Redesigning a nanobody against a KTSC domain-containing protein

The target is a KTSC domain-containing protein from a Chthoniobacterales bacterium, and the chain used here may be only one domain of it. The binder is a nanobody of 121 residues. All structures and outcomes below are computed, not measured.

Target sequence: MQRQPVQSRAIAAIGYSRQLRTLEVEFHRGGTYRYLQVPPSVHQQLMAAESKARFYNRKVRGKYRALRVKRSQQKERRR
Starting nanobody: EVQLVESGGGLVQAGGSLRLSCAASGRTSGILIMGWFRQAPGKERTFVARIFTSDGDTYYADSVKGRFTISRDNAKNTVYLQMNSLKPEDTAIYYCAAYVEEEDGYLGQYWGQGTQVTVSS

Computed backbone of the complex, before any changes:
Amino acid sequence: MQRQPVQSRAIAAIGYSRQLRTLEVEFHRGGTYRYLQVPPSVHQQLMAAESKARFYNRKVRGKYRALRVKRSQQKERRR
Amino acid sequence: EVQLVESGGGLVQAGGSLRLSCAASGRTSGILIMGWFRQAPGKERTFVARIFTSDGDTYYADSVKGRFTISRDNAKNTVYLQMNSLKPEDTAIYYCAAYVEEEDGYLGQYWGQGTQVTVSS
């Protein structure tokens, strides 16, 4: 899943998969999380929000099953 | 630790039907999503369909919508792909996928070894 960088002190990037109906939120600190069964409208509202951190805390955090994104053991390329 | 085994692939004429099966074994209680992807010769693996184990919600790639149906047998931890009105462009290796909540809270992804589907004109 590809994530887009965003302007936020807490959130580094946000991605969404319509196929899996999952939202990914990458934090500057604390890793990356997948949120399950998130409607596309919630993702659209998050991307449009003036404060993405405030929207996340109000509408996403604690509202959907959240799982950590495990780093692949497949090699990371230099650069 | 989830193992996925696909079956039901084969050779079929255009317009025909096939039904693929994917049986999950191992630690299946954590499976949240099961689905199908396919890889045509010389192309990247692409999404076909998926189903949530929680409520049975389905989603299909546009290229198969109306022709393919994904379903699940809860008792057997098995997902099916009923493929109707097959076209030569459906020719691919079909892979089963599962997304699993691991004990440490991570989301694991598991793949089967694939089953070949060949649609002749």

Both chains are numbered sequentially, so the nanobody numbers follow no antibody scheme. The target site combines strand residues (Arg21, Thr22, Arg34, Leu36, Ala66, Leu67, Arg68) with loop residues (Arg18, Gln19, Leu20, Gln37, Arg65, Val69, Lys70). It is strongly basic, with leucines set among the charges.

In the starting model, CDR2 covers one part of the site: Asp57 forms a salt bridge with target Arg21, Phe52 packs against Arg21 and Gln37, and Tyr59 lies on Arg18 and Gln19. CDR3 covers another: Tyr99 meets Leu20, Glu101 pairs with Arg65, Tyr106 sits over Arg68, Val69 and Lys70, and Leu107 contacts Arg34 and Leu67. Each mutant below is compared with the parent, the best design so far.

1. Tyr99→Ala in CDR3, nanobody against the target: a predicted regression from the parent, which stays as it was. In the parent, Tyr99 packs against target Leu20. The mutant gives no reliable model, so its contacts cannot be read. The likely cost is lost packing, since alanine is much smaller than tyrosine.

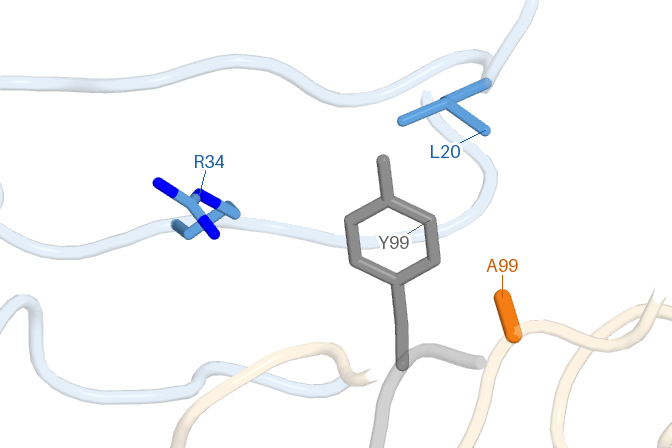
Tyr99→Ala beside target residues Leu20 and Arg34, with the old side chain gray, the new one orange and the target's residues blue. Only one of the repeated predictions is pictured each time, with dashes for its possible hydrogen bonds; a bond that most other predictions lack is treated as absent in the text.

2. One would expect the Ile31→Thr/Gly108→Ser mutant, compared with the parent, to bind the target more weakly, so the parent is kept. Ile31 is in CDR1 and Gly108 in CDR3, and neither has a steady contact with the target. The mutant's pose is too uncertain to interpret, and the contacts do not explain the result.

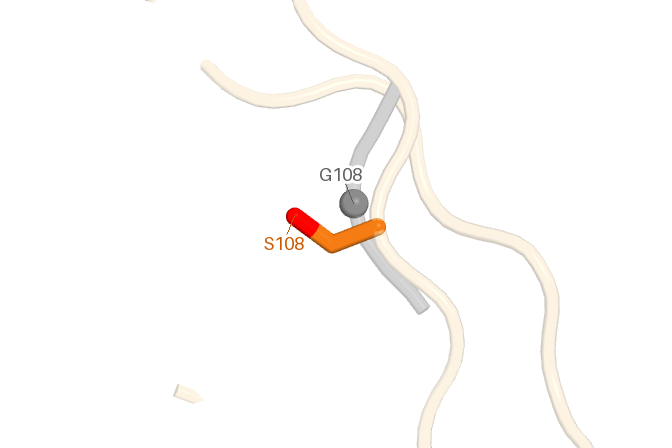
Gly108→Ser, with no target residue close enough to be drawn.

3. With Asp55→Asn/Gly108→Ser/Gln109→Leu in place, binding to the target is predicted to be weaker than for the parent, which is retained. Asp55, in CDR2, only grazes target Arg21 and Gln37, while Gly108 and Gln109, in CDR3, have no steady contact. Such slight contacts do not account for the loss, the three swaps cannot be separated, and the mutant has no dependable model.

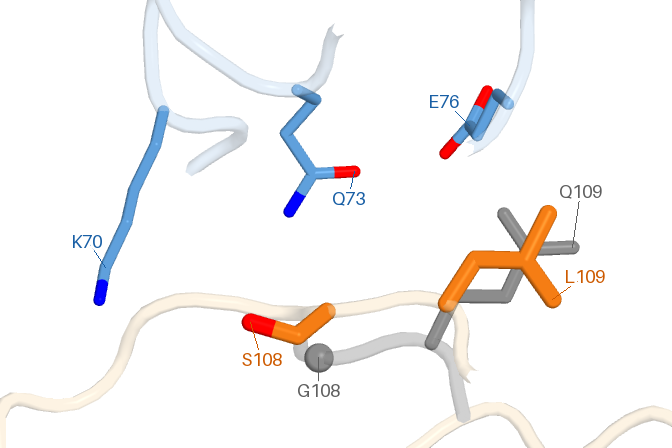
Gly108→Ser and Gln109→Leu near target residues Lys70, Gln73 and Glu76.

4. Phe52→Leu/Asp57→Thr/Tyr59→Val, all in CDR2: a predicted regression from the parent, which remains in place. The parent has Phe52 against target Arg21 and Gln37, Asp57 in a salt bridge with Arg21, and Tyr59 on Arg18 and Gln19. No trustworthy pose exists for the mutant. Threonine carries no charge and so cannot replace the salt bridge, a probable part of the loss, though the other two swaps may contribute.

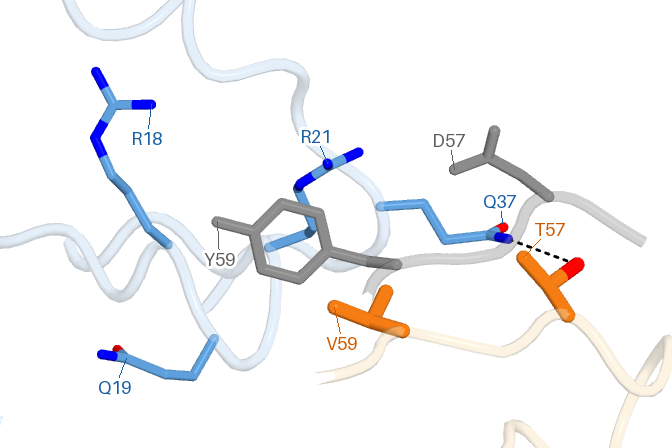
Tyr59→Val and Asp57→Thr near target residues Arg18, Gln19, Arg21 and Gln37.

5. One would expect the Asp57→His/Tyr106→Trp mutant, compared with the parent, to bind the target more weakly, and the parent carries on. Asp57 pairs with target Arg21, and Tyr106, in CDR3, packs against Arg68, Val69 and Lys70. Histidine lacks the negative charge that Arg21 attracts, which probably hurts. The share due to tryptophan is unknown, and the mutant's contacts are unresolved.

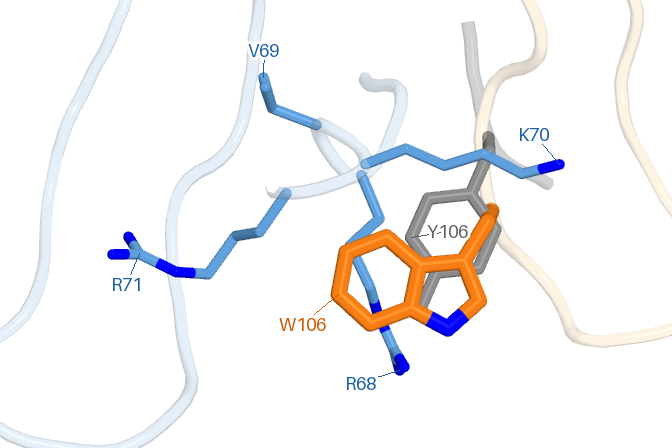
Tyr106→Trp near target residues Arg68, Val69, Lys70 and Arg71.

6. With Tyr59→Trp in place, binding to the target is predicted to be weaker than for the parent, which is unchanged. Tyr59, in CDR2, lies on target Arg18 and Gln19. Tryptophan is aromatic too, so aromaticity alone does not seem to be enough; its larger size may fit poorly. Without a confident model, that remains a guess.

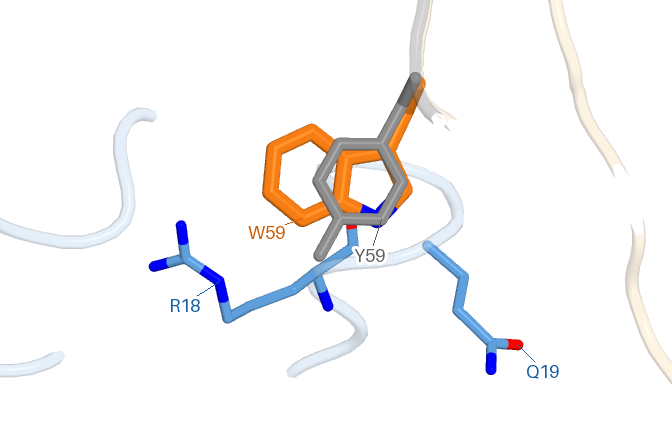
Tyr59→Trp beside target residues Arg18 and Gln19.

7. Leu32→Phe/Phe52→Tyr/Asp55→Val: a predicted improvement on the parent, and this mutant becomes the new parent. In CDR1, residue 32 moves from target Arg65 to Leu36 and Leu67. In CDR2, Tyr52 gives up the contact with Arg21 but keeps Gln37, and its side chain now hydrogen-bonds to the backbone of Leu20 and Gln37. Val55 makes only marginal contact with Gln37, and the unchanged Arg50 gains packing against Leu20. Tyrosine's added hydroxyl plausibly helps, but nothing here isolates any one swap.

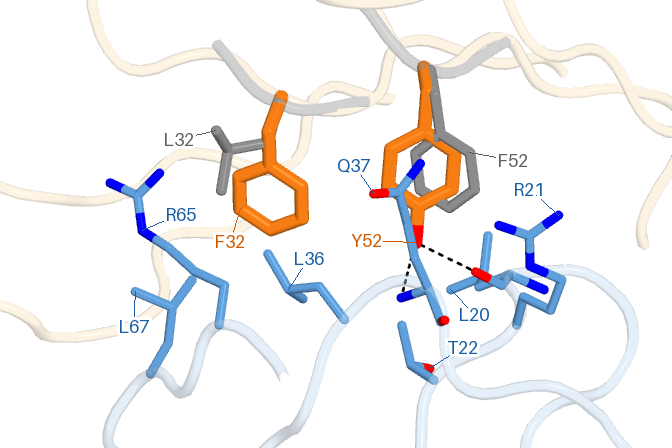
Phe52→Tyr and Leu32→Phe among target residues Leu20, Arg21, Thr22, Leu36, Gln37, Arg65 and Leu67.

8. One would expect the Phe32→Met/Tyr106→Phe/Leu107→Tyr mutant, compared with the parent, to bind the target much more weakly, so the parent holds. Phe32 packs against target Leu36 and Leu67, and Tyr106 against Arg68, Val69 and Lys70. Leu107 contacts Arg34 and Leu67, while its backbone hydrogen-bonds to the backbone of Arg68 and to Gln73. Tyrosine may be too bulky for the place leucine fills, though the swaps came together and the mutant's pose is unclear.

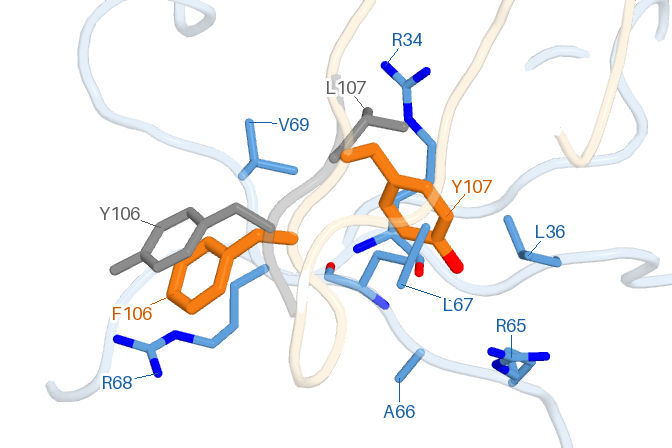
Leu107→Tyr and Tyr106→Phe, laid onto the earlier design's pose, near target residues Arg34, Leu36, Arg65, Ala66, Leu67, Arg68 and Val69.

9. With Leu107→Ser in place, binding to the target is predicted to be much weaker than for the parent, which is kept. This swap stands alone, so the loss belongs to position 107. Serine is small and polar, and it probably cannot replace leucine's packing against target Arg34 and Leu67. Whether the backbone hydrogen bonds survive cannot be told, as the model is unreliable.

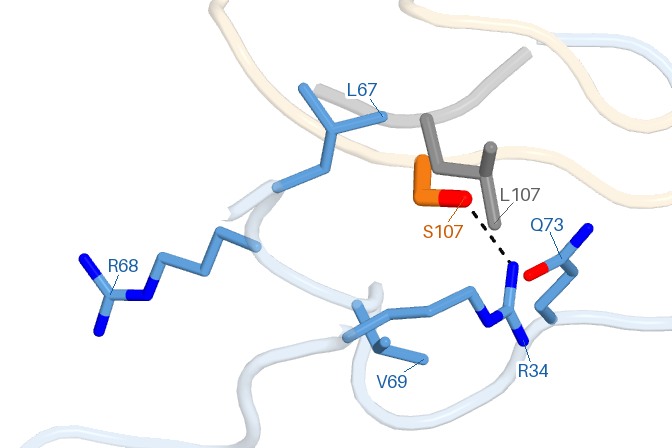
Leu107→Ser near target residues Arg34, Leu67, Arg68, Val69 and Gln73.

10. Tyr52→Gln/Tyr59→His/Tyr106→Arg: a large predicted regression from the parent, which stays. Tyr52 hydrogen-bonds to the backbone of target Leu20 and Gln37, Tyr59 now hydrogen-bonds to Arg18 as well as packing there and on Gln19, and Tyr106 covers Arg68, Val69 and Lys70. Removing three tyrosines at once probably sacrifices much of this packing. The mutant offers no firm pose to show which matters most.

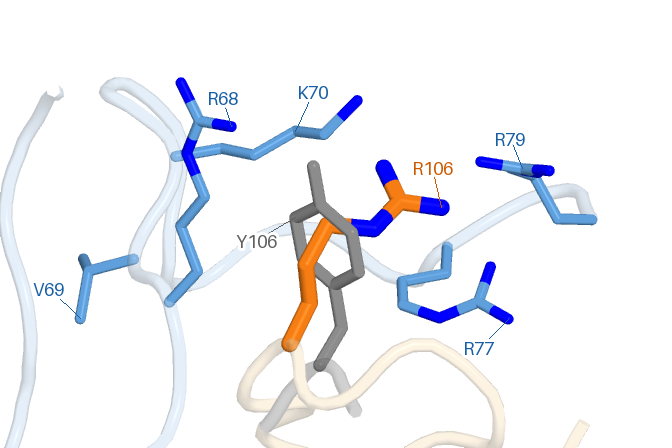
Tyr106→Arg near target residues Arg68, Val69, Lys70, Arg77 and Arg79.

11. One would expect the Phe32→Met mutant, compared with the parent, to bind the target more weakly, and the parent is not replaced. Phe32 packs against target Leu36 and Leu67. Methionine is also hydrophobic, so greasiness alone does not appear to satisfy this position. It is more flexible than phenylalanine, which may count against it, but its contacts could not be modelled with confidence.

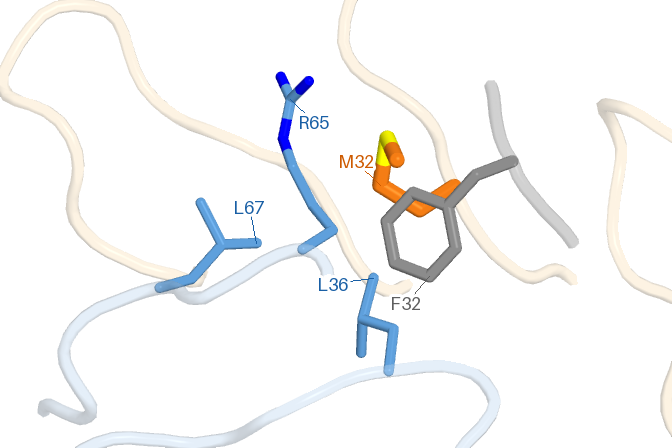
Phe32→Met near target residues Leu36, Arg65 and Leu67.

12. With Arg50→Tyr/Glu101→Asp/Tyr106→Asp in place, binding to the target is predicted to be weaker than for the parent, which continues. Arg50 hydrogen-bonds to the backbone of target Gln19 and packs against Leu20, despite having the like-charged Arg21 close by. Glu101 forms a salt bridge with Arg65 and packs against Leu67; aspartate keeps the charge but is shorter, so it may not reach as well. Tyr106 again covers Arg68, Val69 and Lys70. The three effects remain entangled, with no sound model of the mutant.

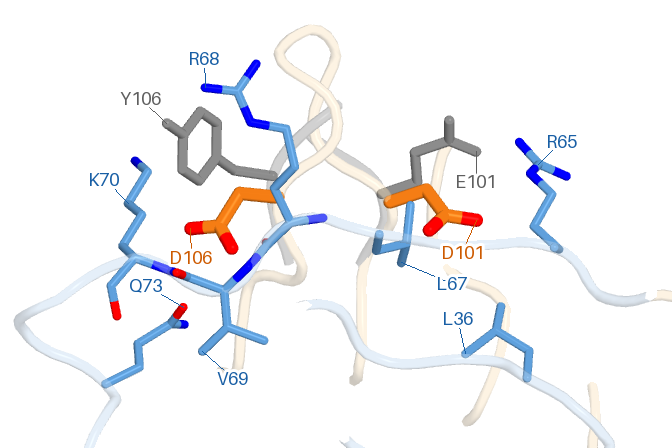
Tyr106→Asp and Glu101→Asp, laid onto the earlier design's pose, near target residues Leu36, Arg65, Leu67, Arg68, Val69, Lys70 and Gln73.

13. Tyr99→Ser/Tyr106→Gln, both in CDR3: a large predicted regression from the parent, which is left as it was. Tyr99 packs against target Leu20, and Tyr106 against Arg68, Val69 and Lys70. Serine is small and polar, a poor substitute beside a leucine, and this probably accounts for some of the loss. The glutamine swap may add to it, and the mutant's pose is not clear enough to say.

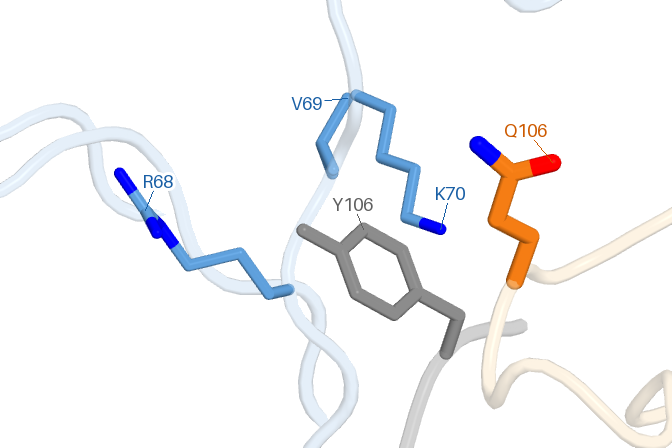
Tyr106→Gln near target residues Arg68, Val69 and Lys70.

14. One would expect the Gly105→Ser mutant, compared with the parent, to bind the target more tightly, and it becomes the new parent. Residue 105, in CDR3, forms a backbone-to-backbone hydrogen bond with target Arg68 both before and after the swap. The contacts therefore do not explain the gain. Serine is less flexible than glycine, which might steady the loop.

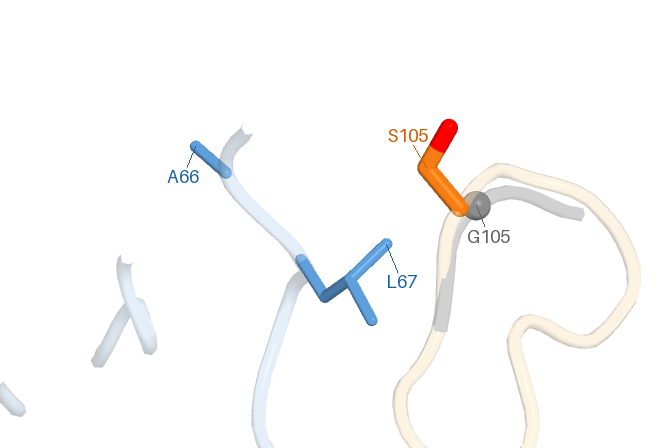
Gly105→Ser near target residues Ala66 and Leu67.

15. With Phe32→Leu/Val55→Asn/Ser105→Gly in place, binding to the target is predicted to be weaker than for the parent, which keeps Ser105. Leu32 still packs against target Leu36 but loses Leu67, and Ile33 loses Leu20. There are gains too: Asn55 hydrogen-bonds to Gln37, Tyr52 reaches Leu36, and Tyr106 packs against Val69. Residue 105 keeps its bond to Arg68. Returning to the more flexible glycine may account for part of the loss, but the swaps are not separated.

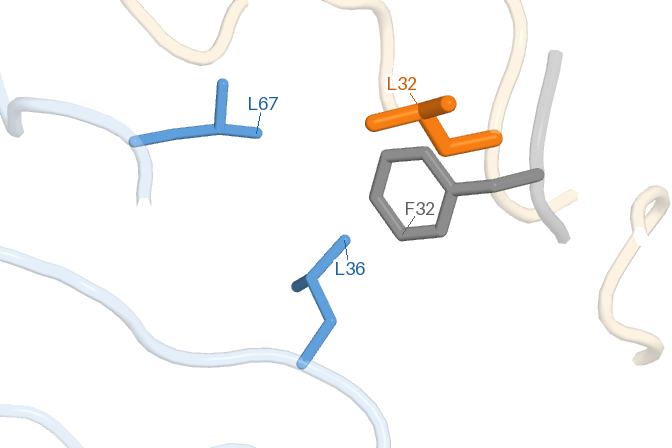
Phe32→Leu beside target residues Leu36 and Leu67.

16. Phe32→Leu/Tyr99→Leu: a large predicted improvement on the parent, and this mutant takes its place. Leu32 packs against target Leu36, Arg65 and Leu67, while Leu99 leaves Leu20 for Leu36. Elsewhere in CDR3, the backbone of Asp104 gains a hydrogen bond to Arg68, and Gln109 gains one to Arg34; Ile33 loses Leu20. Two leucines probably suit this hydrophobic patch well together, but the credit cannot be divided between them.

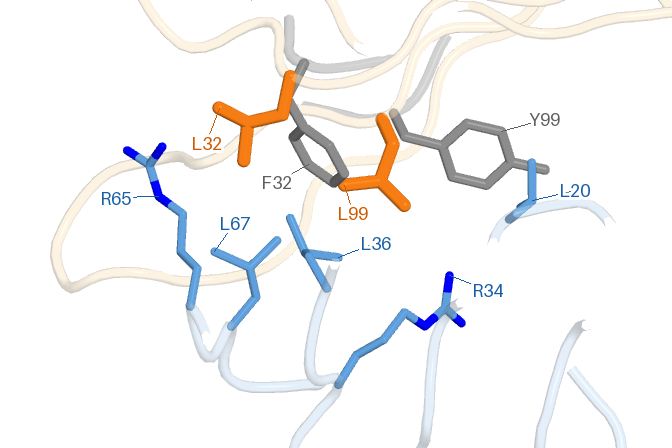
Phe32→Leu and Tyr99→Leu among target residues Leu20, Arg34, Leu36, Arg65 and Leu67.

17. One would expect the Leu99→Thr mutant, compared with the parent, to bind the target much more weakly, so the parent stands. Here position 99 is tested alone. Threonine is smaller and more polar than leucine, so it probably gives up packing against target Leu36, although no credible pose confirms this.

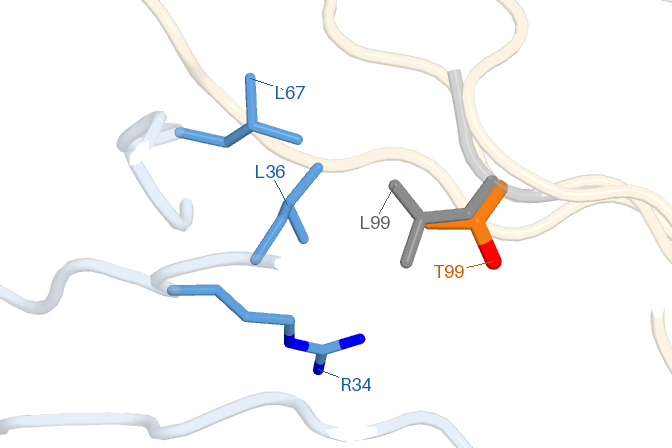
Leu99→Thr, laid onto the earlier design's pose, near target residues Arg34, Leu36 and Leu67.

The overall best is therefore the Phe32→Leu/Tyr99→Leu mutant. Relative to the start it carries Tyr52, Val55, Leu99 and Ser105, with position 32 back at its original leucine, and it is predicted to bind much more strongly.

Final nanobody: EVQLVESGGGLVQAGGSLRLSCAASGRTSGILIMGWFRQAPGKERTFVARIYTSVGDTYYADSVKGRFTISRDNAKNTVYLQMNSLKPEDTAIYYCAALVEEEDSYLGQYWGQGTQVTVSS

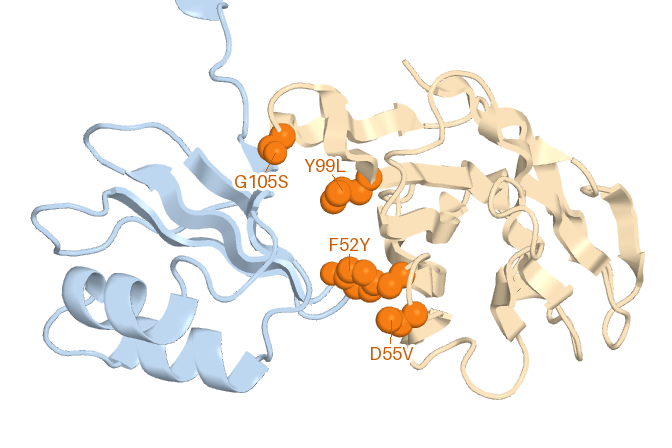
The whole final complex, with the target pale blue, the nanobody pale orange, and the side chains that differ from the start shown as orange spheres.

What this target wants, as far as the predictions favor anything, is a hydrophobic center framed by charge and hydrogen bonds. At the center, nanobody positions 32, 99 and 107 face target Leu36, Leu67 and Arg34. Position 107 favors leucine: serine alone is heavily penalized, and tyrosine fails in company. Position 99 favors a sizeable side chain that can pack, with leucine best alongside Leu32, and alanine, serine and threonine all poor. Position 32 depends on its surroundings: phenylalanine is favored over methionine in the earlier background, while leucine appears in the best design with Leu99.

Around that center, acidic side chains suit the target's arginines. Asp57 pairs with Arg21 and Glu101 with Arg65, and mutants that replace either are predicted to do worse, though always with other swaps. Tyr52, Tyr59 and Arg50 serve the stretch from Arg18 to Gln37 through packing and hydrogen bonds. Tyr59 is the best supported, since even tryptophan alone is predicted to weaken binding. Tyr106, over Arg68 and Lys70, looks worth keeping, but every test there was combined with another swap. Ser105 is favored over glycine for reasons the contacts do not show.

The things to avoid are small or polar side chains at 99 and 107 and, with less certainty, the loss of the acidic group facing Arg21 or a shortened one facing Arg65.